# A nanobody against the helical face of a DUF86 protein

The binder, a 125-residue nanobody, covers a mostly helical surface on a DUF86 domain-containing protein from Rhizobiaceae. Aspartate and arginine side chains lie there among hydrophobic residues.

Target sequence: MNSDRIRYLLDRIERAASEAKTMIETVDKAAFLDDIVVQRAVGMSLLMASEAAAQLIKLSPEFVAEHPDIPWNAIRGMRNRIAHEYFDINLERVWDTVKTDVPDLLSRLYLLRNWRAQGE

Starting nanobody: QVQLVESGGGVVQTGDSLMLSCTVSGHSFSKRAAGWFRQTPRKQREFVAAISPSGSSTIYGNSVKGRFTVSRDNAKNMVYLRMNSLKPEDTAVYFCAVTALLGIDIDDEDEYFYWGQGTQVTVSS

Predicted structure:
């Protein structure tokens, strides 16, 4: 029952994060900083990942506590920065986030899903 | 890949000083705030100290203010915690951590994405 909703929310986080990563794979930093369409697409994908993480934290604090290797609260915190500081957000930090923090998150989510498929 | 390794823990006496070091891998360290947290077996993890990416701002937990000093060396990818006037209550596992690149509030545990494995500090009476 909750496991189906947890799986759905995990999939939403992973999909949104993967889309952000994909959107910038073929552009360099200078191109990203000059392209408002890509900037807004990436920002929306990060917001979607953050919202799904917020929903998962509310749905199952127990699941979140069992998986401390995922930075649930840091992912949720992106929502506030994107939603409330969007004109003041440092686009270079967004770029660096998608190039560095997002791939690390995806690796951790992959291990979590793969572990559950084997053990559950 | 951001990895953190703490060192410098050990057993000391009440009133002693000790310096913890944390090495942070990767080229993004200078863009991240760094922090120290501590954990005892019976308590929730406690904020100890944090330092802004440039090193220009520091924040301390109330229980360590005036006794501990956090500093960083961005050229060496290092963050430090100098602990003076140690008390038995300071006994804990000390963790080094750095924020996500979008993180702003450097005293908030929820802003920290990468964590070390911890180093034990034990203060004997």

Residues are numbered sequentially along each chain, without an antibody scheme. All structures and outcomes here are computed predictions, not laboratory measurements. Each mutant is built on and compared with the current lead, the best design up to that point.

## CDR1 and CDR3 across the site

The first mutant combines D110N and Y114K in CDR3. The binder's Asp110 hydrogen-bonds to target Asn73 and pairs with Arg76, while its Tyr114 lies against target Asp101 and Asp104, hydrogen-bonding to both. Upon these changes, the complex is predicted to form less readily, and no reliable pose emerges. Lysine might seem suited to two aspartates, but losing the ring, the Arg76 salt bridge or both may outweigh that attraction.

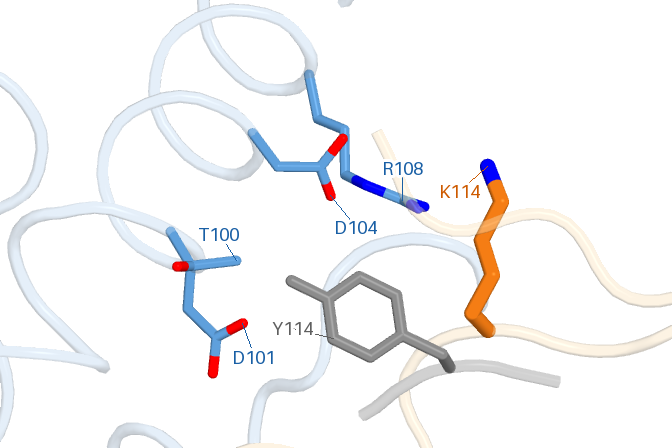
Y114K near target Asp101 and Asp104, with the old side chain gray, the new one orange and target residues blue. Dashes in these pictures mark polar contacts in a single prediction; the text counts only contacts that most of the models share.

K31R and G103P alter a CDR1 lysine that forms a salt bridge with target Asp96 and a CDR3 glycine whose backbone bonds to target Arg93. Given this pair, the model expects diminished binding and cannot settle on a placement. Arginine preserves the charge, so proline's restriction of the backbone is the likelier cause, although neither change is tested alone.

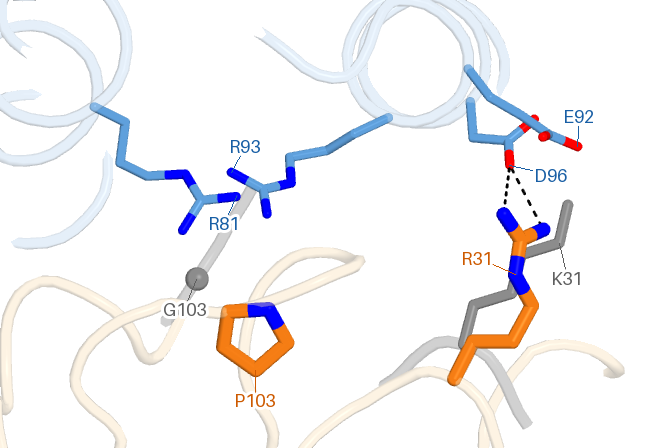
G103P and K31R with target Arg81, Glu92, Arg93 and Asp96.

L101A shortens a CDR3 leucine that rests on target Asp96 and bonds through its backbone to Arg93 and Asp101. Under this change, the modelled interface becomes neither clearly stronger nor weaker. Alanine touches target Asp96 and Thr97 and keeps the bond to Asp101, though not to Arg93, while binder His27 gains contact with target Thr100. These shifts may offset one another, and the change is not kept.

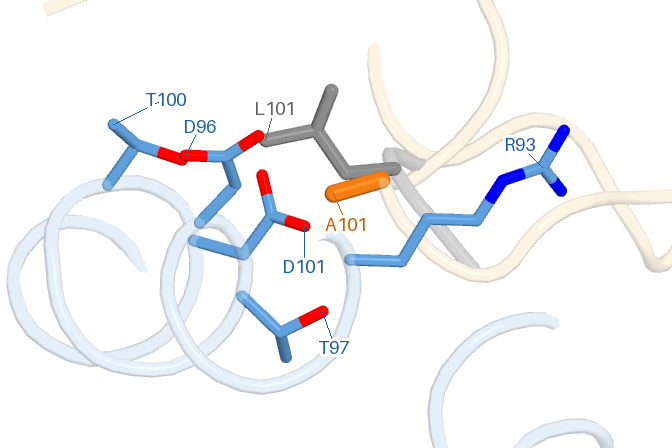
L101A with target Arg93, Asp96, Thr97 and Asp101.

R32G removes the CDR1 side chain that forms a salt bridge with target Asp101. In silico, this should lower affinity. The mutant has no dependable pose, plausibly because glycine leaves the aspartate without its positive partner and loosens the loop.

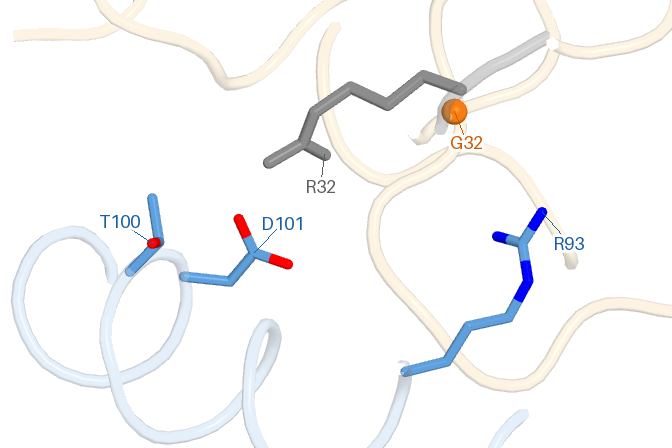
R32G with target Arg93, Thr100 and Asp101.

D105F puts an aromatic ring in place of a CDR3 aspartate that has no consistent contact with the target. With it in place, the target is predicted to be engaged less well than by the current lead, and the binding geometry is uncertain. The contacts do not explain this result.

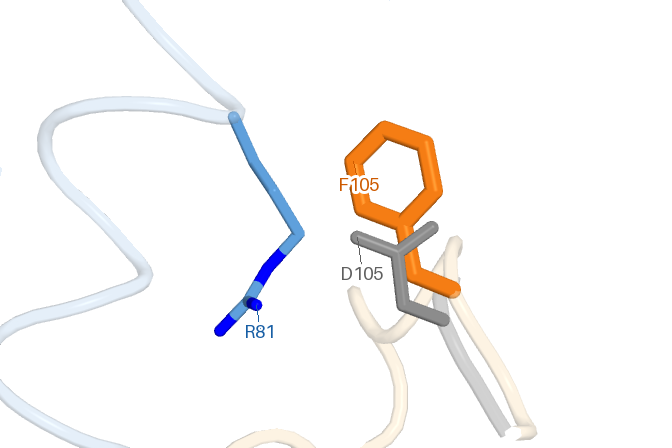
D105F near target Arg81.

L101D introduces a negative charge where the binder's leucine lies against target Asp96. Upon this change, the complex is expected to form less readily, with no well-defined arrangement. Since alanine is tolerated here, repulsion from target Asp96 and Asp101 is a likelier cause than lost bulk. The starting design remains the current lead.

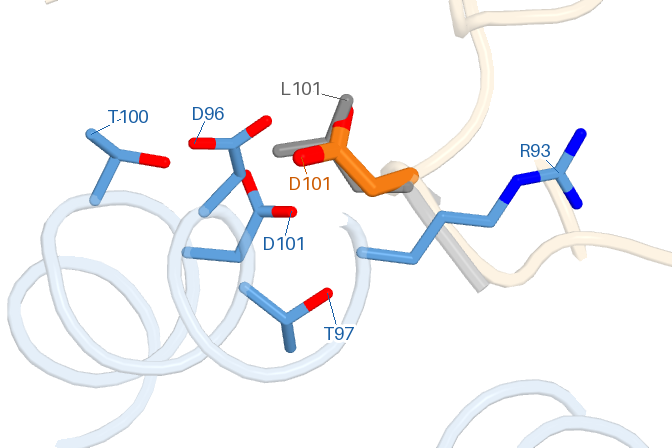
L101D with target Arg93, Asp96 and Asp101.

## CDR3 along the helix bearing target Ala74 and Met78

F113W enlarges a CDR3 ring that sits against target Pro71, Ala74 and Asp101. Given this change, the model expects greatly improved binding, and the mutant becomes the current lead. Tryptophan keeps those contacts, reaches target Ile75, Met78 and Leu105, and hydrogen-bonds to Asp104. The indole appears to suit a hydrophobic recess with an acidic rim, offering a broad nonpolar face and an NH donor that phenylalanine lacks. The gain comes despite the loss of the backbone bond between binder Leu101 and target Arg93.

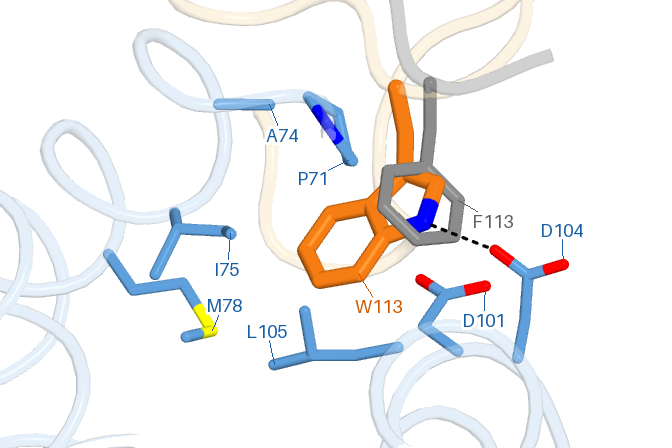
F113W among target Pro71, Ile75, Met78, Asp104 and Leu105.

L102F and Y112S come together. Binder Leu102 nestles among target Met78, Arg93, Val94 and Thr97, with a backbone bond to Arg81, whereas binder Tyr112 only grazes target Ala74. Under these changes, the predicted interface becomes much weaker and loses its defined pose. A rigid phenyl ring may not fit the space that leucine fills, though the tyrosine could also be supporting the loop.

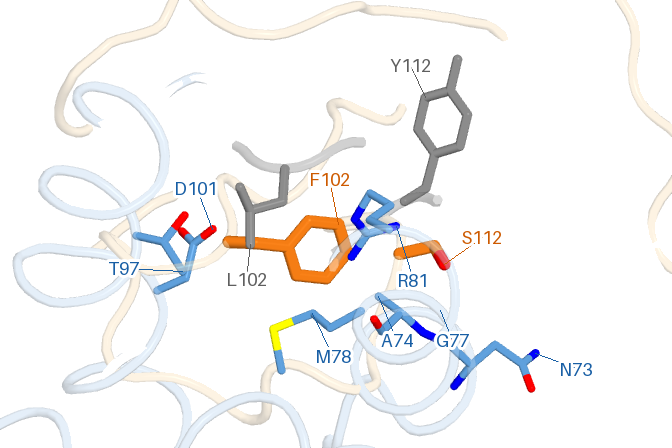
L102F and Y112S, laid onto the earlier design's pose, with target Ala74, Met78, Arg81 and Thr97.

G103L and E111H replace a glycine that now only brushes target Arg81 and Arg93 and a glutamate that forms a salt bridge with Arg81. In silico, the pair should raise affinity, and both changes are carried forward. Leu103 lies against target Ala74 and Gly77, His111 just reaches Ala74, and binder Lys31 and Leu101 gain backbone hydrogen bonds to target Arg93. The small residues on the target helix probably leave room for leucine to pack, but the credit cannot be assigned to either change alone.

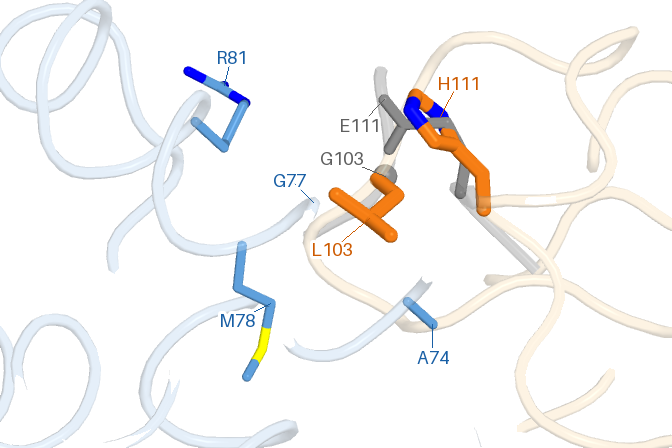
G103L and E111H with target Ala74, Gly77, Met78 and Arg81.

H111S exchanges that histidine, in marginal contact with target Ala74, for a small polar residue. With serine in place, the target is predicted to be engaged better than by the current lead, so the change is kept. Ser111 makes no lasting contact with the target, which leaves the gain unexplained, though a smaller residue may suit the loop's shape.

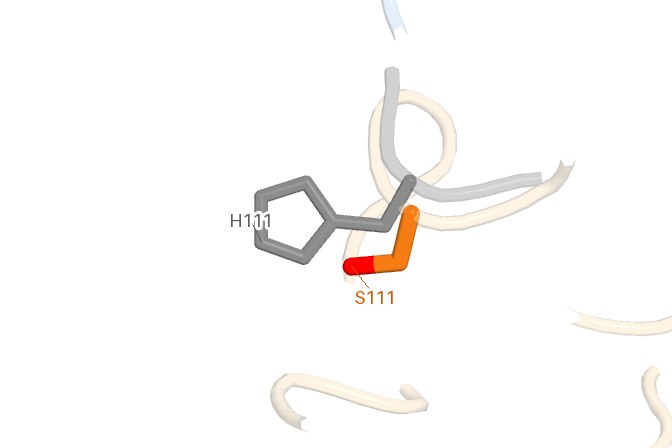
H111S, with no target residue close enough to be drawn.

## The binder loops facing target Asp96 and Thr100

H27V replaces a CDR1 histidine that has no stable contact with the target in the current lead. Upon this change, the complex is predicted to form less readily. Valine finds no steady partner either, so the contacts offer no reason for the decline.

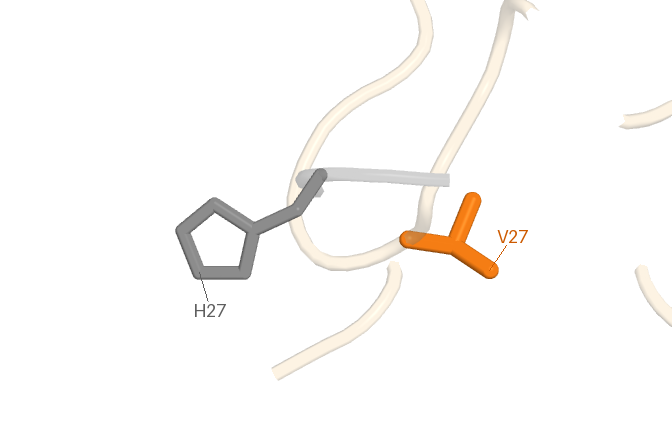
H27V, with the old binder laid onto the new pose and no target residue near enough to be drawn.

The next mutant pairs H27V with L101A, changing the same histidine along with the leucine that touches target Asp96 and bonds through its backbone to Arg93 and Asp101. Given both, the model expects improved binding, and this mutant becomes the current lead. Val27 now rests on target Thr100, while Ala101 keeps the leucine's contacts and adds Thr97. Target Asp96 also switches its salt bridge from binder Lys31 to Arg32.

Neither change helps alone, although L101A was tried singly on an earlier lead. Both mutants carrying Ala101 bring binder position 27 against target Thr100, which suggests that trimming the leucine lets CDR1 approach, and that valine pays off only then.

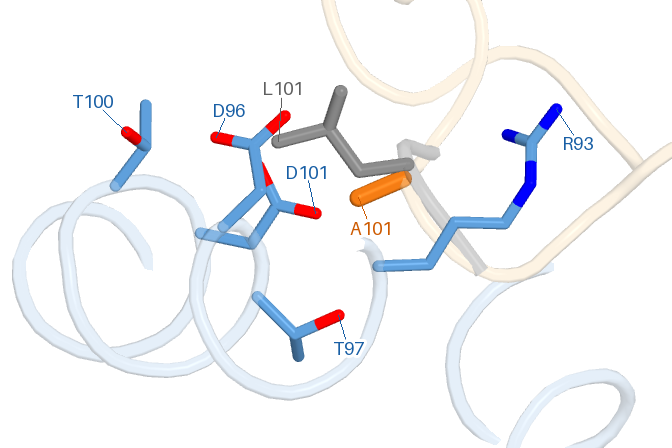
L101A in the double mutant, with target Arg93, Asp96, Thr97, Thr100 and Asp101.

R32Y substitutes a neutral aromatic residue for the arginine that now bridges target Asp96 and Asp101. Under this change, the computed interface becomes far weaker, with no trustworthy pose. Tyrosine can donate a hydrogen bond, but presumably cannot stand in for a positive charge between two carboxylates.

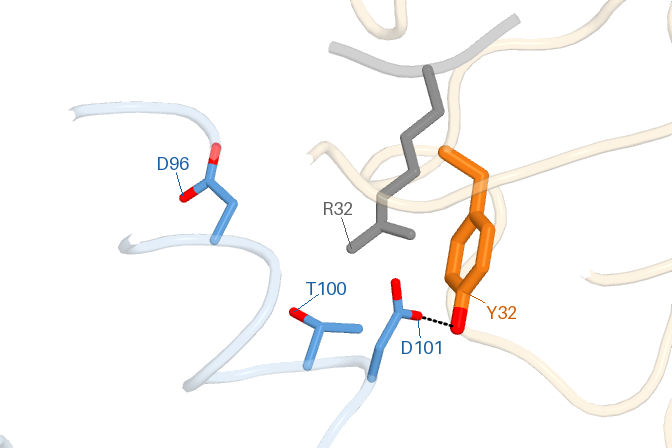
R32Y with target Asp96, Thr100 and Asp101.

S28Q lengthens a CDR1 serine that lightly touches target Asp96. In silico, this should leave affinity about the same, and the current lead stands. Glutamine forms no persistent contact, consistent with a position at the edge of the interface.

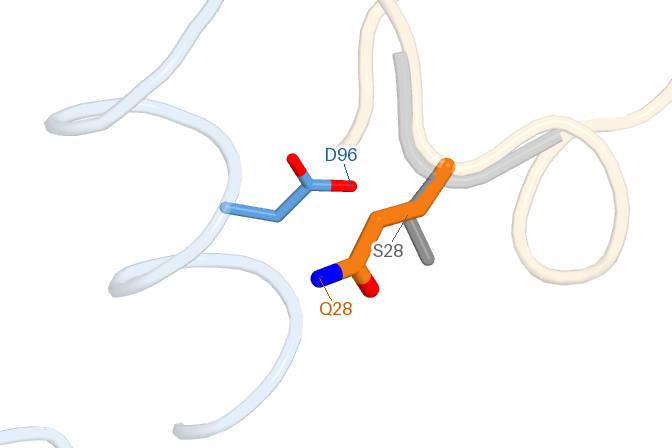
S28Q near target Asp96.

R32K places a different cation at the binder position paired with target Asp96 and Asp101. With lysine in place, the target is predicted to be engaged far less well than by the current lead. Lys32 keeps only the salt bridge to Asp101, and a bond between the backbones of binder Asp110 and target Ala74 is also lost. Charge alone therefore seems insufficient: arginine's broad guanidinium group can probably span the two aspartates in a way that lysine, tyrosine and glycine cannot.

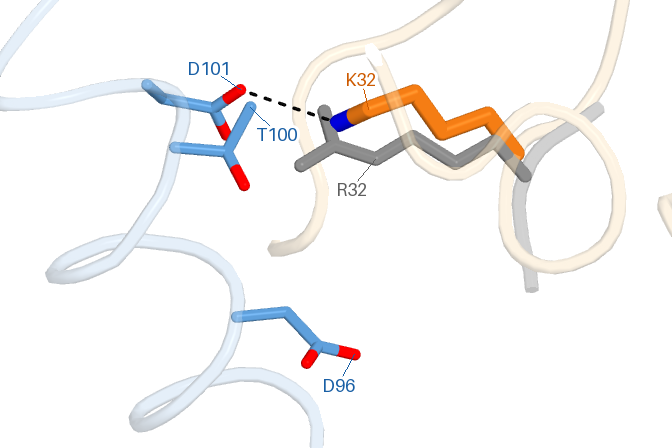
R32K with target Asp96, Thr100 and Asp101.

K31D reverses the charge of a lysine that now only skims target Glu92, Arg93 and Asp96. Upon this change, the complex is expected to form about as readily, and the current lead is retained. Asp31 makes only glancing contact with target Arg93. The charge here probably matters little once binder Arg32 has taken over the pairing with Asp96.

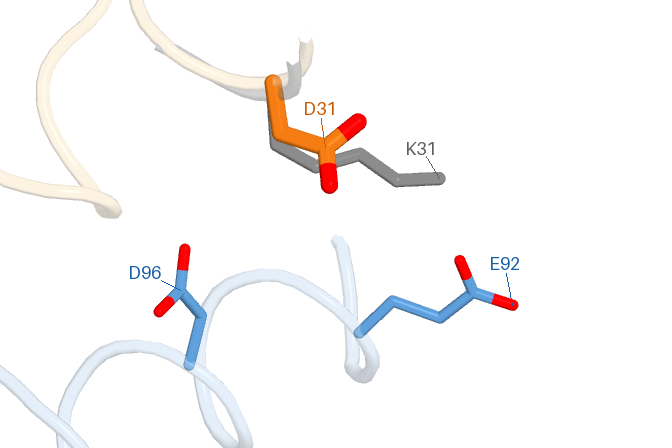
K31D with target Glu92 and Asp96.

S28G removes the serine side chain at the fringe of target Asp96. Given this change, the model expects essentially unaltered binding, and it is not adopted. Glycine, like glutamine, holds no steady contact, so the side chain at this position appears to contribute little.

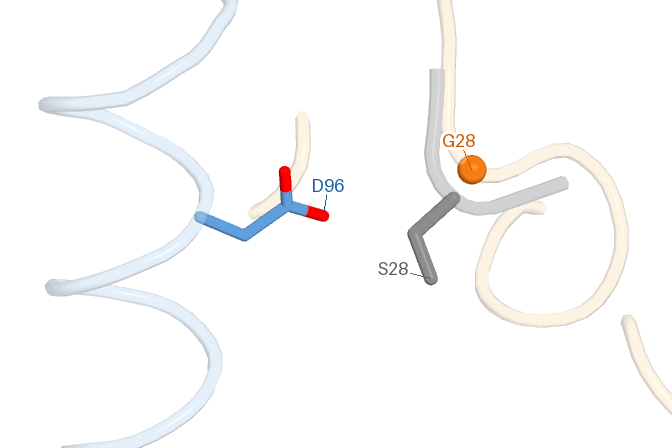
S28G near target Asp96.

## The interface as a whole

The best design is the mutant that introduced H27V and L101A together. It differs from the start by H27V, L101A, G103L, E111S and F113W, and is predicted to bind far better, through a confidently modelled interface.

Final nanobody: QVQLVESGGGVVQTGDSLMLSCTVSGVSFSKRAAGWFRQTPRKQREFVAAISPSGSSTIYGNSVKGRFTVSRDNAKNMVYLRMNSLKPEDTAVYFCAVTAALLIDIDDEDSYWYWGQGTQVTVSS

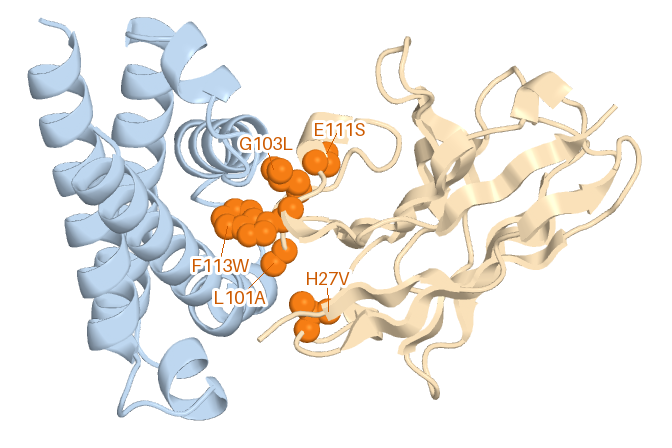
The final complex, with the target pale blue, the binder pale orange and the side chains that differ from the start as orange spheres.

The predictions favor a binder whose CDR3 covers the target's hydrophobic residues with side chains of fitting size. Tryptophan at 113 is the clearest case, reaching target Ile75, Met78 and Leu105 while bonding to Asp104. Leucine at 102 sits among target Met78, Ile82, Ile89 and Val94, and leucine at 103 covers Ala74 and Gly77. Around them, binder Ile104 lies on target Arg81, binder Asp110 bonds to Asn73 and Ala74, and binder Tyr114 meets Asp101 and Asp104, although none of these three is tested alone.

At the target's acidic patch, the predictions favor arginine specifically at binder position 32, spanning Asp96 and Asp101, along with alanine at 101 and valine at 27 as a pair. Serine is preferred to histidine at 111, while positions 28 and 31 tolerate the changes tried in the final design.

They disfavor replacing binder Arg32, even with lysine, placing an acid at 101 or phenylalanine at 105, and introducing Val27 while Leu101 remains. The pairs D110N with Y114K, K31R with G103P, and L102F with Y112S are also predicted to weaken binding, though the share of each member is unresolved.